Client: The target is a BolA family transcriptional regulator from a Pseudomonadota bacterium, possibly just one domain of it. The binder is a nanobody, numbered sequentially along its chain.

Target: MSNAEGAMTIEDQIKQAIESQVPDSTAEVGGDGRHFEIQVVSPVFEGKRTLEKQRIVYAALSELMAGSNAPVHAIARLDTLVPE

Starting nanobody: QVQLVESGGGLVQAGGSLRLSCTASGRTSSINDIAWFRQAPGKERDRVSAIIFEIEFLWYHDSVKGRFTISRDNAKNTVYLQMNSLKPEDTAVYYCAAVARRPGGGNALDEYWGQGTQVTVSS

Structure prediction before any mutation:
């Protein structure tokens, strides 16, 4: 991640997309570059059902799903957590 | 092992409609999501629409929103792409792809692709 613009990994792009669109969030992204394991912490998840929380994250990734060669192939694990 | 077969492609005039089908067989209960992709000559393969089964999440590329609808039948072996108000730029080979859980638990996923079906939209 020491490289600036134009050198971001797909994992960094996922993190940035989530953190820019999900209020007050922190995202951690792992995986093998095709199938990702993602954890998102945000107060926006409080009081929501699991399906609703996960839909918020998928919506944040919409532009990455539209990229050429579809840089986000699949999410292998998605954890949506409230702070603390 | 999952097999996917697309059908429903063809030649249609601009403004027309087609419905594509993606029928899955094999270990179909392991499928997490199905997506439609398209590839026009000389272009890269682009995702058009997707359905994430467990959370019932539907995704559409901006170029097809309002015109295309992805759906799944109750048997859960077939996903459809209803394509309305077709334009010449929708001309492409359309592929369905599935992401499925590998047996044995864990988070491992496999990807499967159909052979594709040609859609040609003439002016």
């Amino acid at each position: 991640m020491s490289n600036a613009e134009g050198a971001m990994t797909i994992e960094d792009q996922i993190k940035q997309a989530i953190e820019s669109q999900v209020p007050d969030s922190t995202a951690e992204v792992g995986g093998d570059g095709r199938h990702f394991e993602i954890q998102v912490v945000s107060p926006v998840f409080e009081g929501k059902r699991t399906l609703e929380k996960q839909r918020i994250v998928y919506a944040a990734l919409s532009e990455l799903m539209a990229g050429s060669n579809a840089p986000v192939h699949a999410i292998a694990r998605l954890d949506t957590l409230v702070p603390e | 092992q999952v097999q996917l077969v697309e059908s429903g492609g063809g030649l249609v005039q601009a403004g027309g409609s087609l419905r594509l089908s993606c029928t899955a067989s094999g270990r179909t209960s392991s499928i997490n999501d199905i997506a439609w992709f398209r590839q026009a000559p000389g272009k890269e393969r682009d995702r058009v629409s997707a359905i994430i089964f467990e959370i019932e999440f539907l995704w559409y590329h901006d170029s097809v929103k309002g015109r295309f609808t992805i759906s799944r039948d109750n048997a859960k072996n077939t996903v459809y792409l209803q394509m309305n108000s077709l334009k010449p730029e929708d001309t492409a080979v359309y592929y369905c792809a599935a992401v499925a859980r590998r047996p044995g638990g864990g988070n491992a996923l496999d990807e499967y692709w159909g052979q594709g079906t040609q859609v040609t939209v003439s002016s």

What is the site like?

Consultant: It spans a helical stretch from L51 to M65, the following loop through A76, and a neighbouring patch with R34, H35, E37 and R77. The nanobody's CDR2 lies against the helical part, its framework meets the loop, and CDR3 reaches the H35 side. All structures and binding effects here are computed estimates that only experiments could confirm.

Client: What does N32H do in CDR1?

Consultant: Computed binding goes up, and this variant becomes the reference. N32 has no lasting contact with the target, whereas histidine grazes the target's Y58 and I75. The ring may fill a little space at the edge of the interface, though such light contact is a thin explanation. Elsewhere, the binder's N107 loses its hydrogen bond to the target's E37.

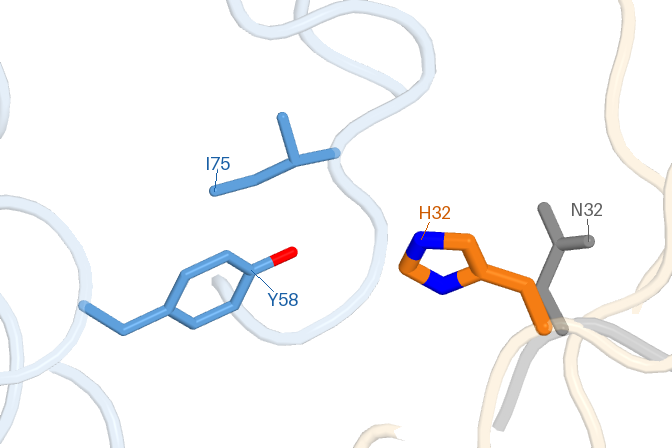
N32H beside the target's Y58 and I75, with the old side chain gray, the new one orange and target residues blue. Only one of the repeated predictions is pictured each time, with dashes for its possible hydrogen bonds; some don't hold up in repeat predictions, and the text doesn't count them.

Client: And L109I, in CDR3?

Consultant: It is predicted to bind worse, so leucine stays. L109 rests against the target's H35 and A76. Isoleucine keeps those contacts and adds A74, while the binder's W59 gains a hydrogen bond to the target's S62. The contacts don't explain the drop, but branching next to the backbone may fit less comfortably here.

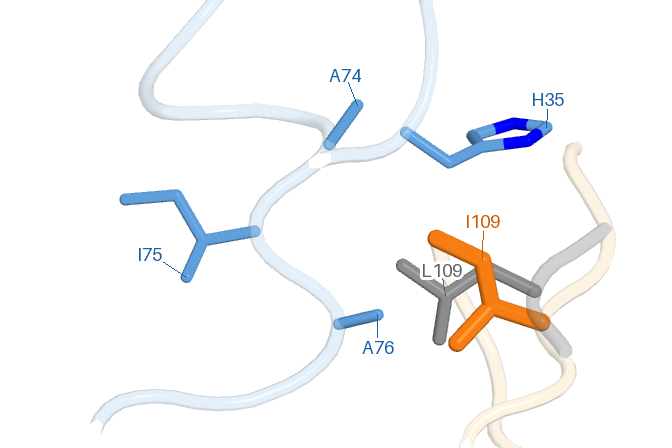
L109I with the target's H35, A74, I75 and A76.

Client: How does D33S in CDR1 fare?

Consultant: This mutation is expected to enhance affinity, and it joins N32H in the reference. Neither aspartate nor serine holds a contact with the target, although the binder's E111 now leans against the target's R34. The benefit is probably indirect, perhaps from removing a charge near the interface or letting the loops settle differently.

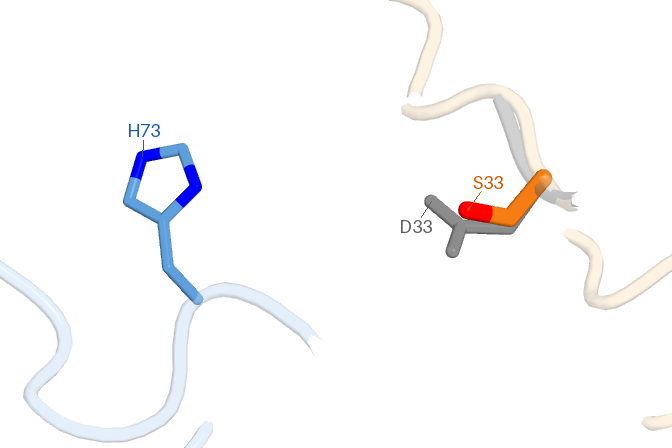
D33S near the target's H73.

Client: What about L109M?

Consultant: Computed binding is essentially unchanged, so the reference keeps leucine. Methionine, a flexible hydrophobe of similar size, covers the same target residues, H35 and A76. The binder's R47 picks up contact with the target's A70, while its N107 and E111 stop packing against the target's R77 and R34, respectively.

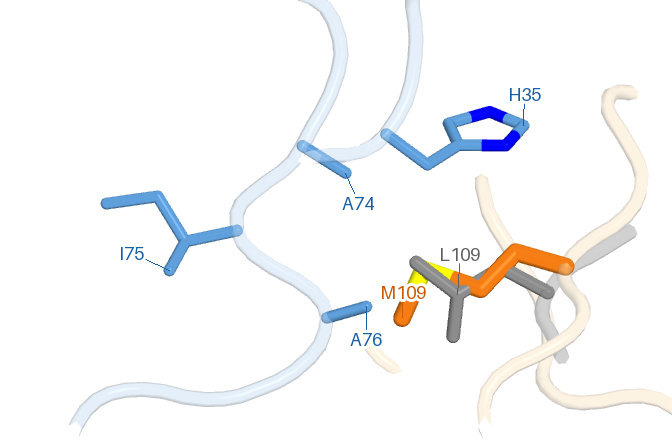
L109M shown with target residues H35, A74, I75 and A76.

Client: What happens with E111L in CDR3?

Consultant: The variant is predicted to bind much more weakly and is dropped. E111 lies against the target's R34, H35 and H73, forming a salt bridge with the arginine and hydrogen bonds with the histidines. Leucine can form neither kind of bond and only brushes H73. This polar, basic patch seems to need a partner that accepts hydrogen bonds.

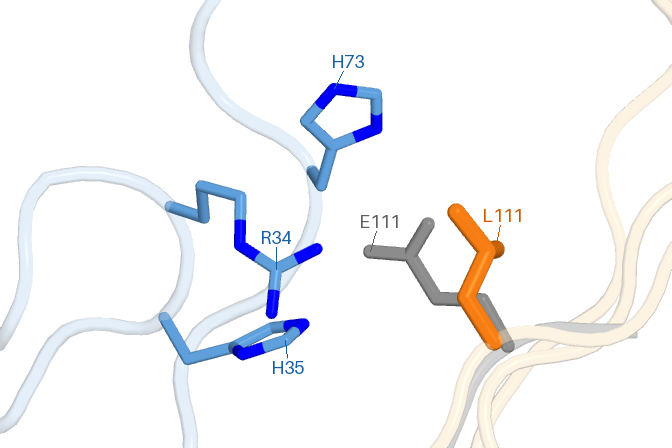
E111L among the target's R34, H35 and H73.

Client: And I55R, in CDR2?

Consultant: Computed binding falls sharply, so isoleucine stays. The binder's I55 nestles among the target's L51, Q54, R55 and Y58, and its backbone hydrogen-bonds to that arginine. The variant cannot be placed reliably on the target, so its contacts are unknown. Plausibly, a positive charge is unwelcome on a largely nonpolar surface beside the target's own R55.

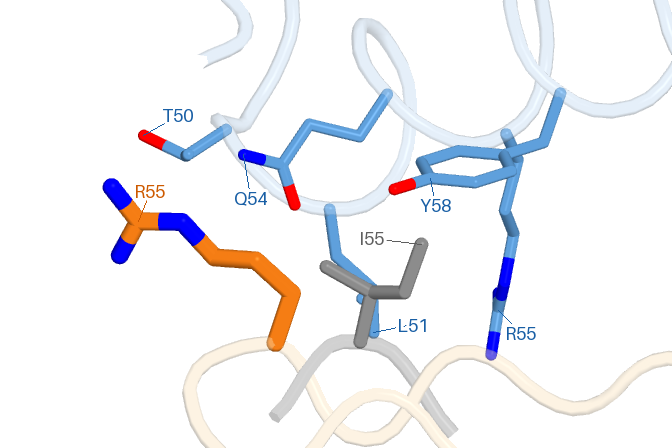
I55R with the target's T50, L51, Q54, R55 and Y58.

Client: What does L109W give?

Consultant: It is far inferior by the score and is set aside. Tryptophan still meets the target's H35 and A76, but its CDR3 neighbours suffer. R101 loses a hydrogen bond to the backbone of the target's A76, and N107 and E111 lose their packing with the target's R77 and R34. The bulky ring may push the loop out of place.

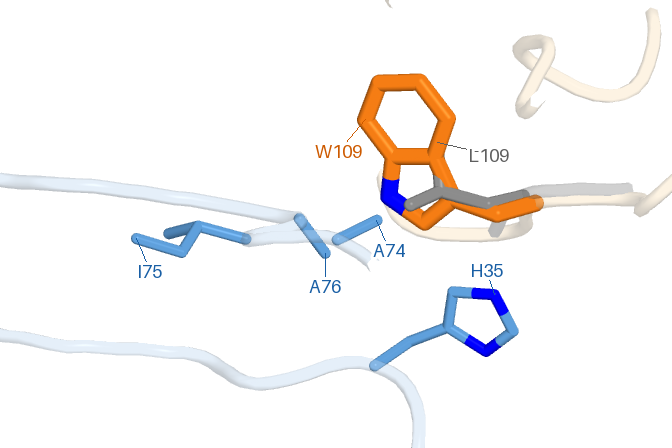
L109W next to the target's H35, A74, I75 and A76.

Client: How about L109R?

Consultant: That is expected to reduce affinity greatly, and leucine is retained. Arginine keeps contact with the target's H35 and A76 and even hydrogen-bonds to the A76 backbone. However, the binder's R101 loses its own bond to that backbone, and E111 loses both its bond to the target's H35 and its packing with R34. The long, charged side chain appears to disrupt more than it adds.

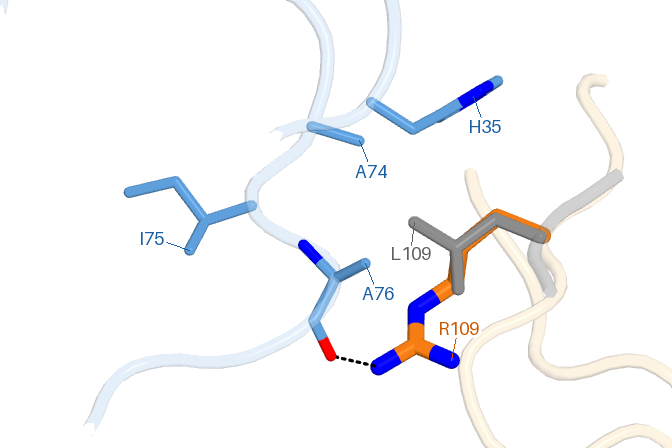
L109R and the target's H35, A74, I75 and A76.

Client: What is the result for I55K?

Consultant: It is predicted to bind far worse and is not kept. As with arginine, the modelled placement is too uncertain to say what replaces isoleucine's contacts with the target helix. The shared result suggests that a long, positively charged side chain does not suit this spot.

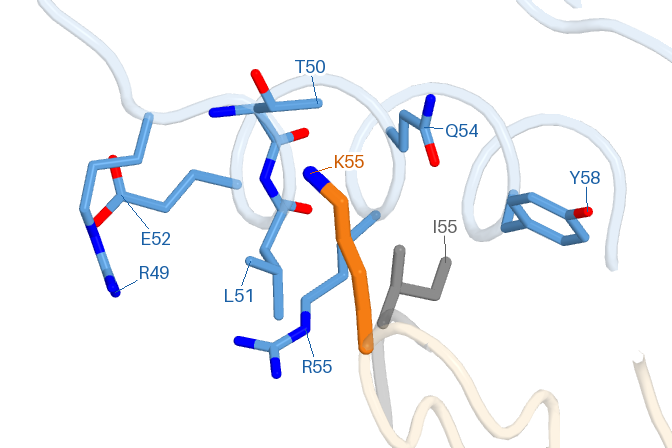
I55K, laid onto the earlier design's pose, with the target's R49, T50, L51, E52, Q54, R55 and Y58.

Client: And L109V?

Consultant: Computed binding goes down steeply, leaving the reference as it is. Valine touches the target's H35 but no longer reaches A76, and the binder's F57 loses contact with the target's R55. Valine branches next to the backbone like isoleucine and is also shorter, which may explain why it fares worse still.

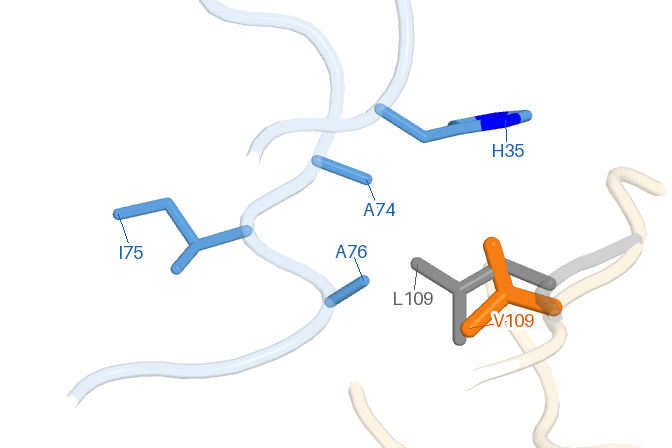
L109V alongside target residues H35, A74, I75 and A76.

Client: What does I55L do?

Consultant: The prediction is weaker binding, so I55 remains. Leucine keeps contact with the target's L51, Q54 and Y58, along with the backbone hydrogen bond to its R55, but no longer packs against that arginine. Staying hydrophobic costs less than adding a charge, yet isoleucine's particular shape seems to fit the helix better.

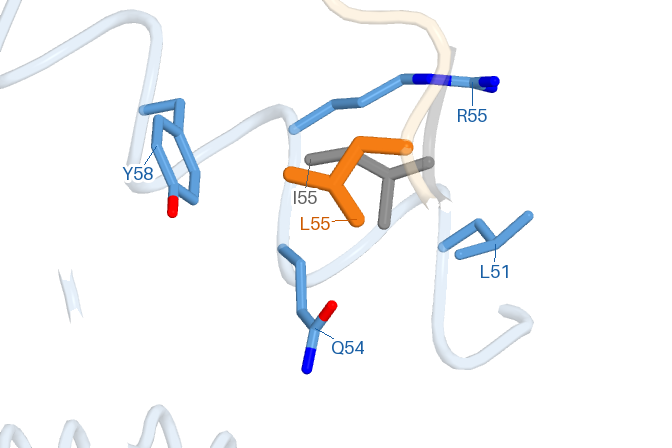
I55L against the target's L51, Q54, R55 and Y58.

Client: How does E111D turn out?

Consultant: It is predicted to bind more tightly, so the reference now carries N32H+D33S+E111D. Aspartate keeps the hydrogen bond to the target's H35 but gives up glutamate's salt bridge to R34, its bond to H73 and its packing across the patch. The contacts don't account for the gain. One possibility is that the shorter acid keeps a negative charge near this basic region while sacrificing less flexibility.

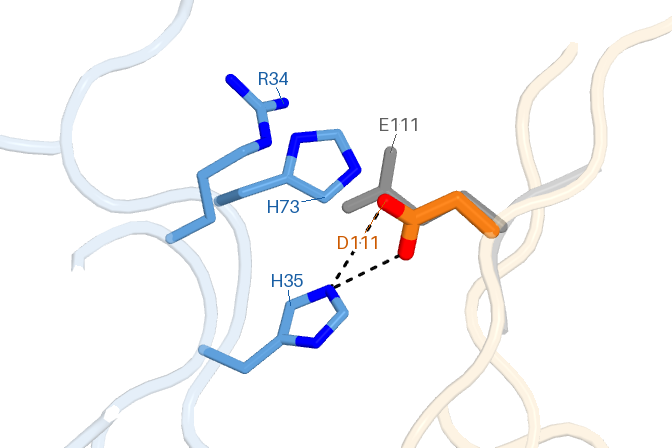
E111D with the target's R34, H35 and H73.

Client: What about N107L in CDR3?

Consultant: By the score it is greatly inferior, and asparagine stays. In the reference, N107 sits against the target's A76 and R77. Leucine holds only R77, and the binder's E44 loses its hydrogen bond to the target's N69. With the target's charged E37 and R77 close by, a polar side chain may simply suit this setting better.

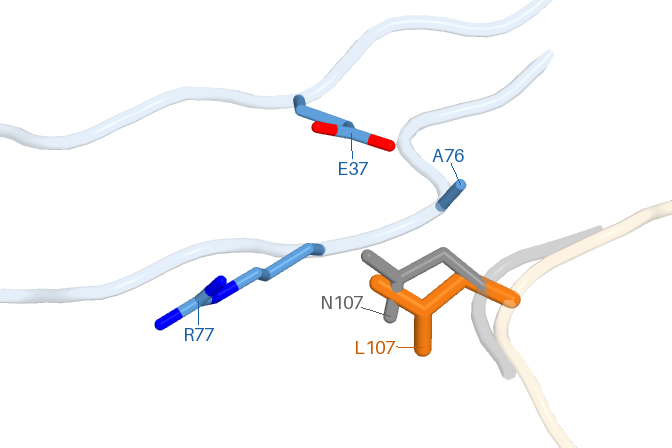
N107L near the target's E37, A76 and R77.

Client: And D111T?

Consultant: A large loss of affinity is expected, so aspartate is kept. Threonine loses the hydrogen bond to the target's H35 and only skims R34. The binder's E44 also loses its bond to the target's S68, and its N107 parts from the target's R77. Since both acids do much better here than leucine or threonine, the carboxylate probably matters, and a small polar group is not enough.

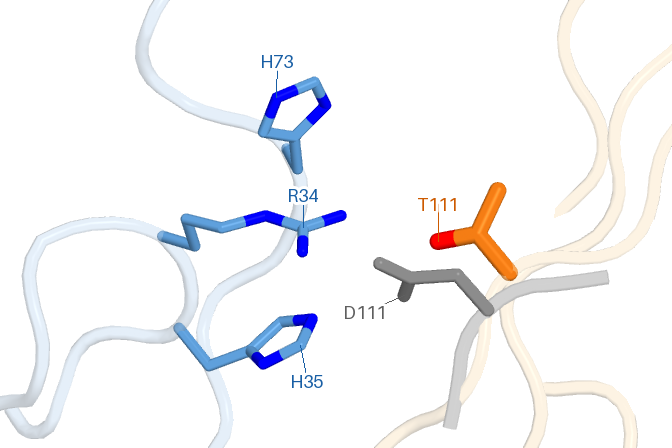
D111T beside target residues R34, H35 and H73.

Client: What happens with W59Y in CDR2?

Consultant: Computed binding drops a long way, and tryptophan stays. W59 covers the target's S62, M65 and A66, hydrogen-bonding to the side chain and backbone of S62. Tyrosine retains M65 and A66 but lets go of S62. The binder's H61 and D111 gain contacts with the target's G67 and H73, while its E44 detaches from the target's S68 and N69. Tryptophan's broad ring and its NH group seem to give a fit that tyrosine cannot copy.

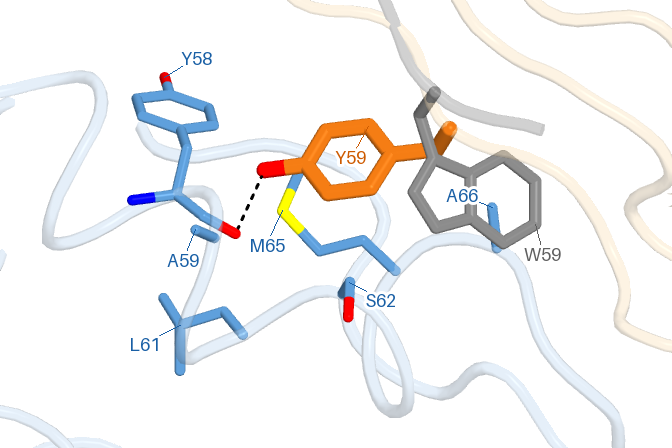
W59Y with the target's Y58, A59, L61, S62, M65 and A66.

Client: How does L109F fare?

Consultant: It is predicted to bind much worse and is discarded. Phenylalanine keeps the target's H35 and A76 and adds a hydrogen bond from its own backbone to H35. The losses are in the binder's framework: E44 and R47 lose hydrogen bonds to the target's N69 and V72 backbone, and H61 leaves the target's A66. As with tryptophan, a large ring seems to be accommodated at the expense of other contacts.

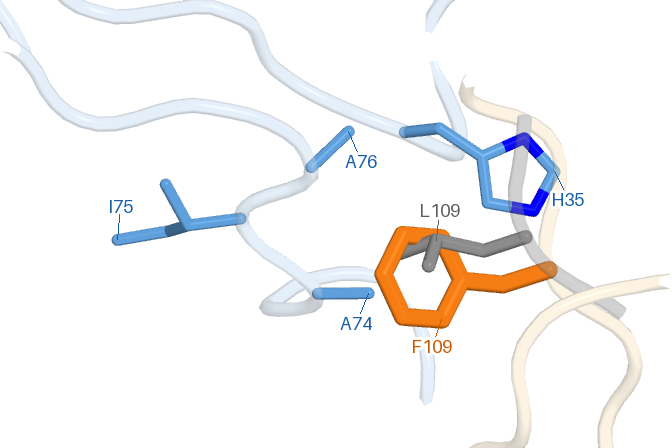
L109F shown with the target's H35, A74, I75 and A76.

Client: What about I52L in CDR2?

Consultant: This mutation is expected to reduce affinity, so it is not adopted. Both side chains touch the target's Y58. With leucine, though, the binder's I55 and F57 lose packing against the target's R55 and A59, and its R101 loses the bond to the target's A76 backbone. Isoleucine may help to position the rest of CDR2.

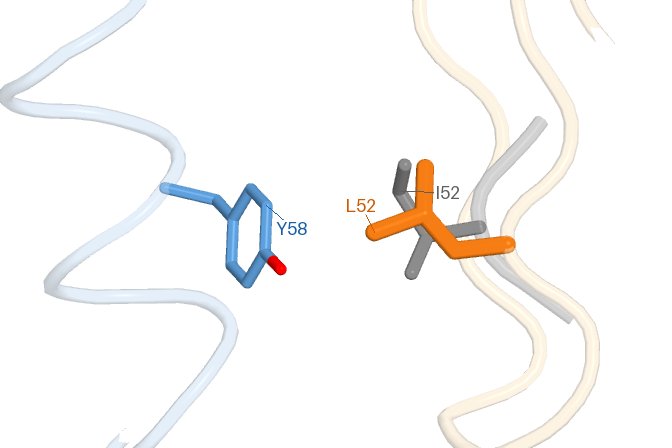
I52L next to the target's Y58.

Client: And H32F?

Consultant: The variant is predicted to bind far more weakly, so histidine remains. Phenylalanine makes the same light contact with the target's Y58 and I75. The binder's R47 gains a hydrogen bond to the target's H73, but its E44 and W59 lose bonds to the target's N69 and S62, and its F57 slips off the target's R55. The local contacts don't explain this, though histidine's smaller, polar ring may disturb the fit less.

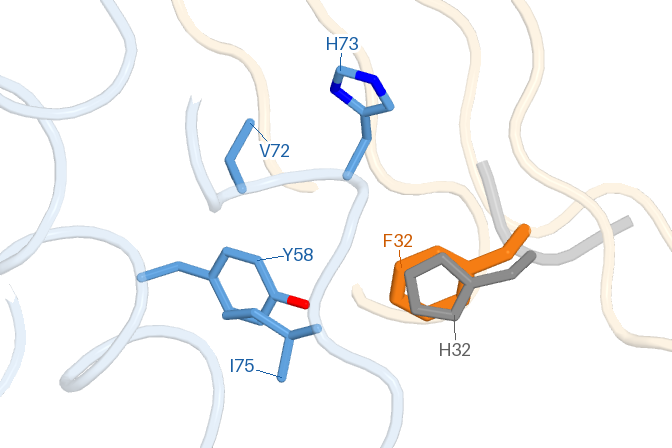
H32F with the target's Y58, V72, H73 and I75.

Client: Which design is best overall?

Consultant: The one carrying N32H+D33S+E111D. It is predicted to bind far better than the starting nanobody, and its interface is modelled with confidence.

Final nanobody: QVQLVESGGGLVQAGGSLRLSCTASGRTSSIHSIAWFRQAPGKERDRVSAIIFEIEFLWYHDSVKGRFTISRDNAKNTVYLQMNSLKPEDTAVYYCAAVARRPGGGNALDDYWGQGTQVTVSS

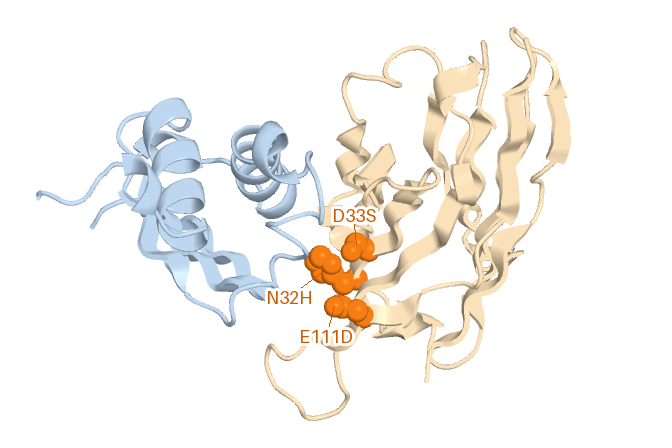
The whole final complex, with the target pale blue, the binder pale orange and the side chains that differ from the start as orange spheres.

Client: So what does this target want from a binder?

Consultant: Along the target's helix, the predictions favor closely fitted hydrophobes from CDR2: isoleucine at 52 and 55, with F57 beside them, and tryptophan at 59 to cover and hydrogen-bond to the target's S62. The binder's F37, E44, R47 and H61 hold the adjoining loop, and its V99 and R101 meet the target's A74 and A76, though no variant tests these residues or F57 directly.

In CDR3, the predictions favor asparagine over leucine at 107, leucine or methionine at 109, and an acid at 111 facing the target's H35, preferably aspartate. In CDR1 they favor histidine at 32 and serine at 33, despite little or no direct contact.

They disfavor positive charge at binder positions 55 and 109, aromatic rings or branching next to the backbone at 109, phenylalanine at 32, tyrosine at 59 and loss of the acid at 111. Even exchanging leucine and isoleucine lowers computed binding at 52, 55 and 109, so shape appears to matter along with hydrophobicity.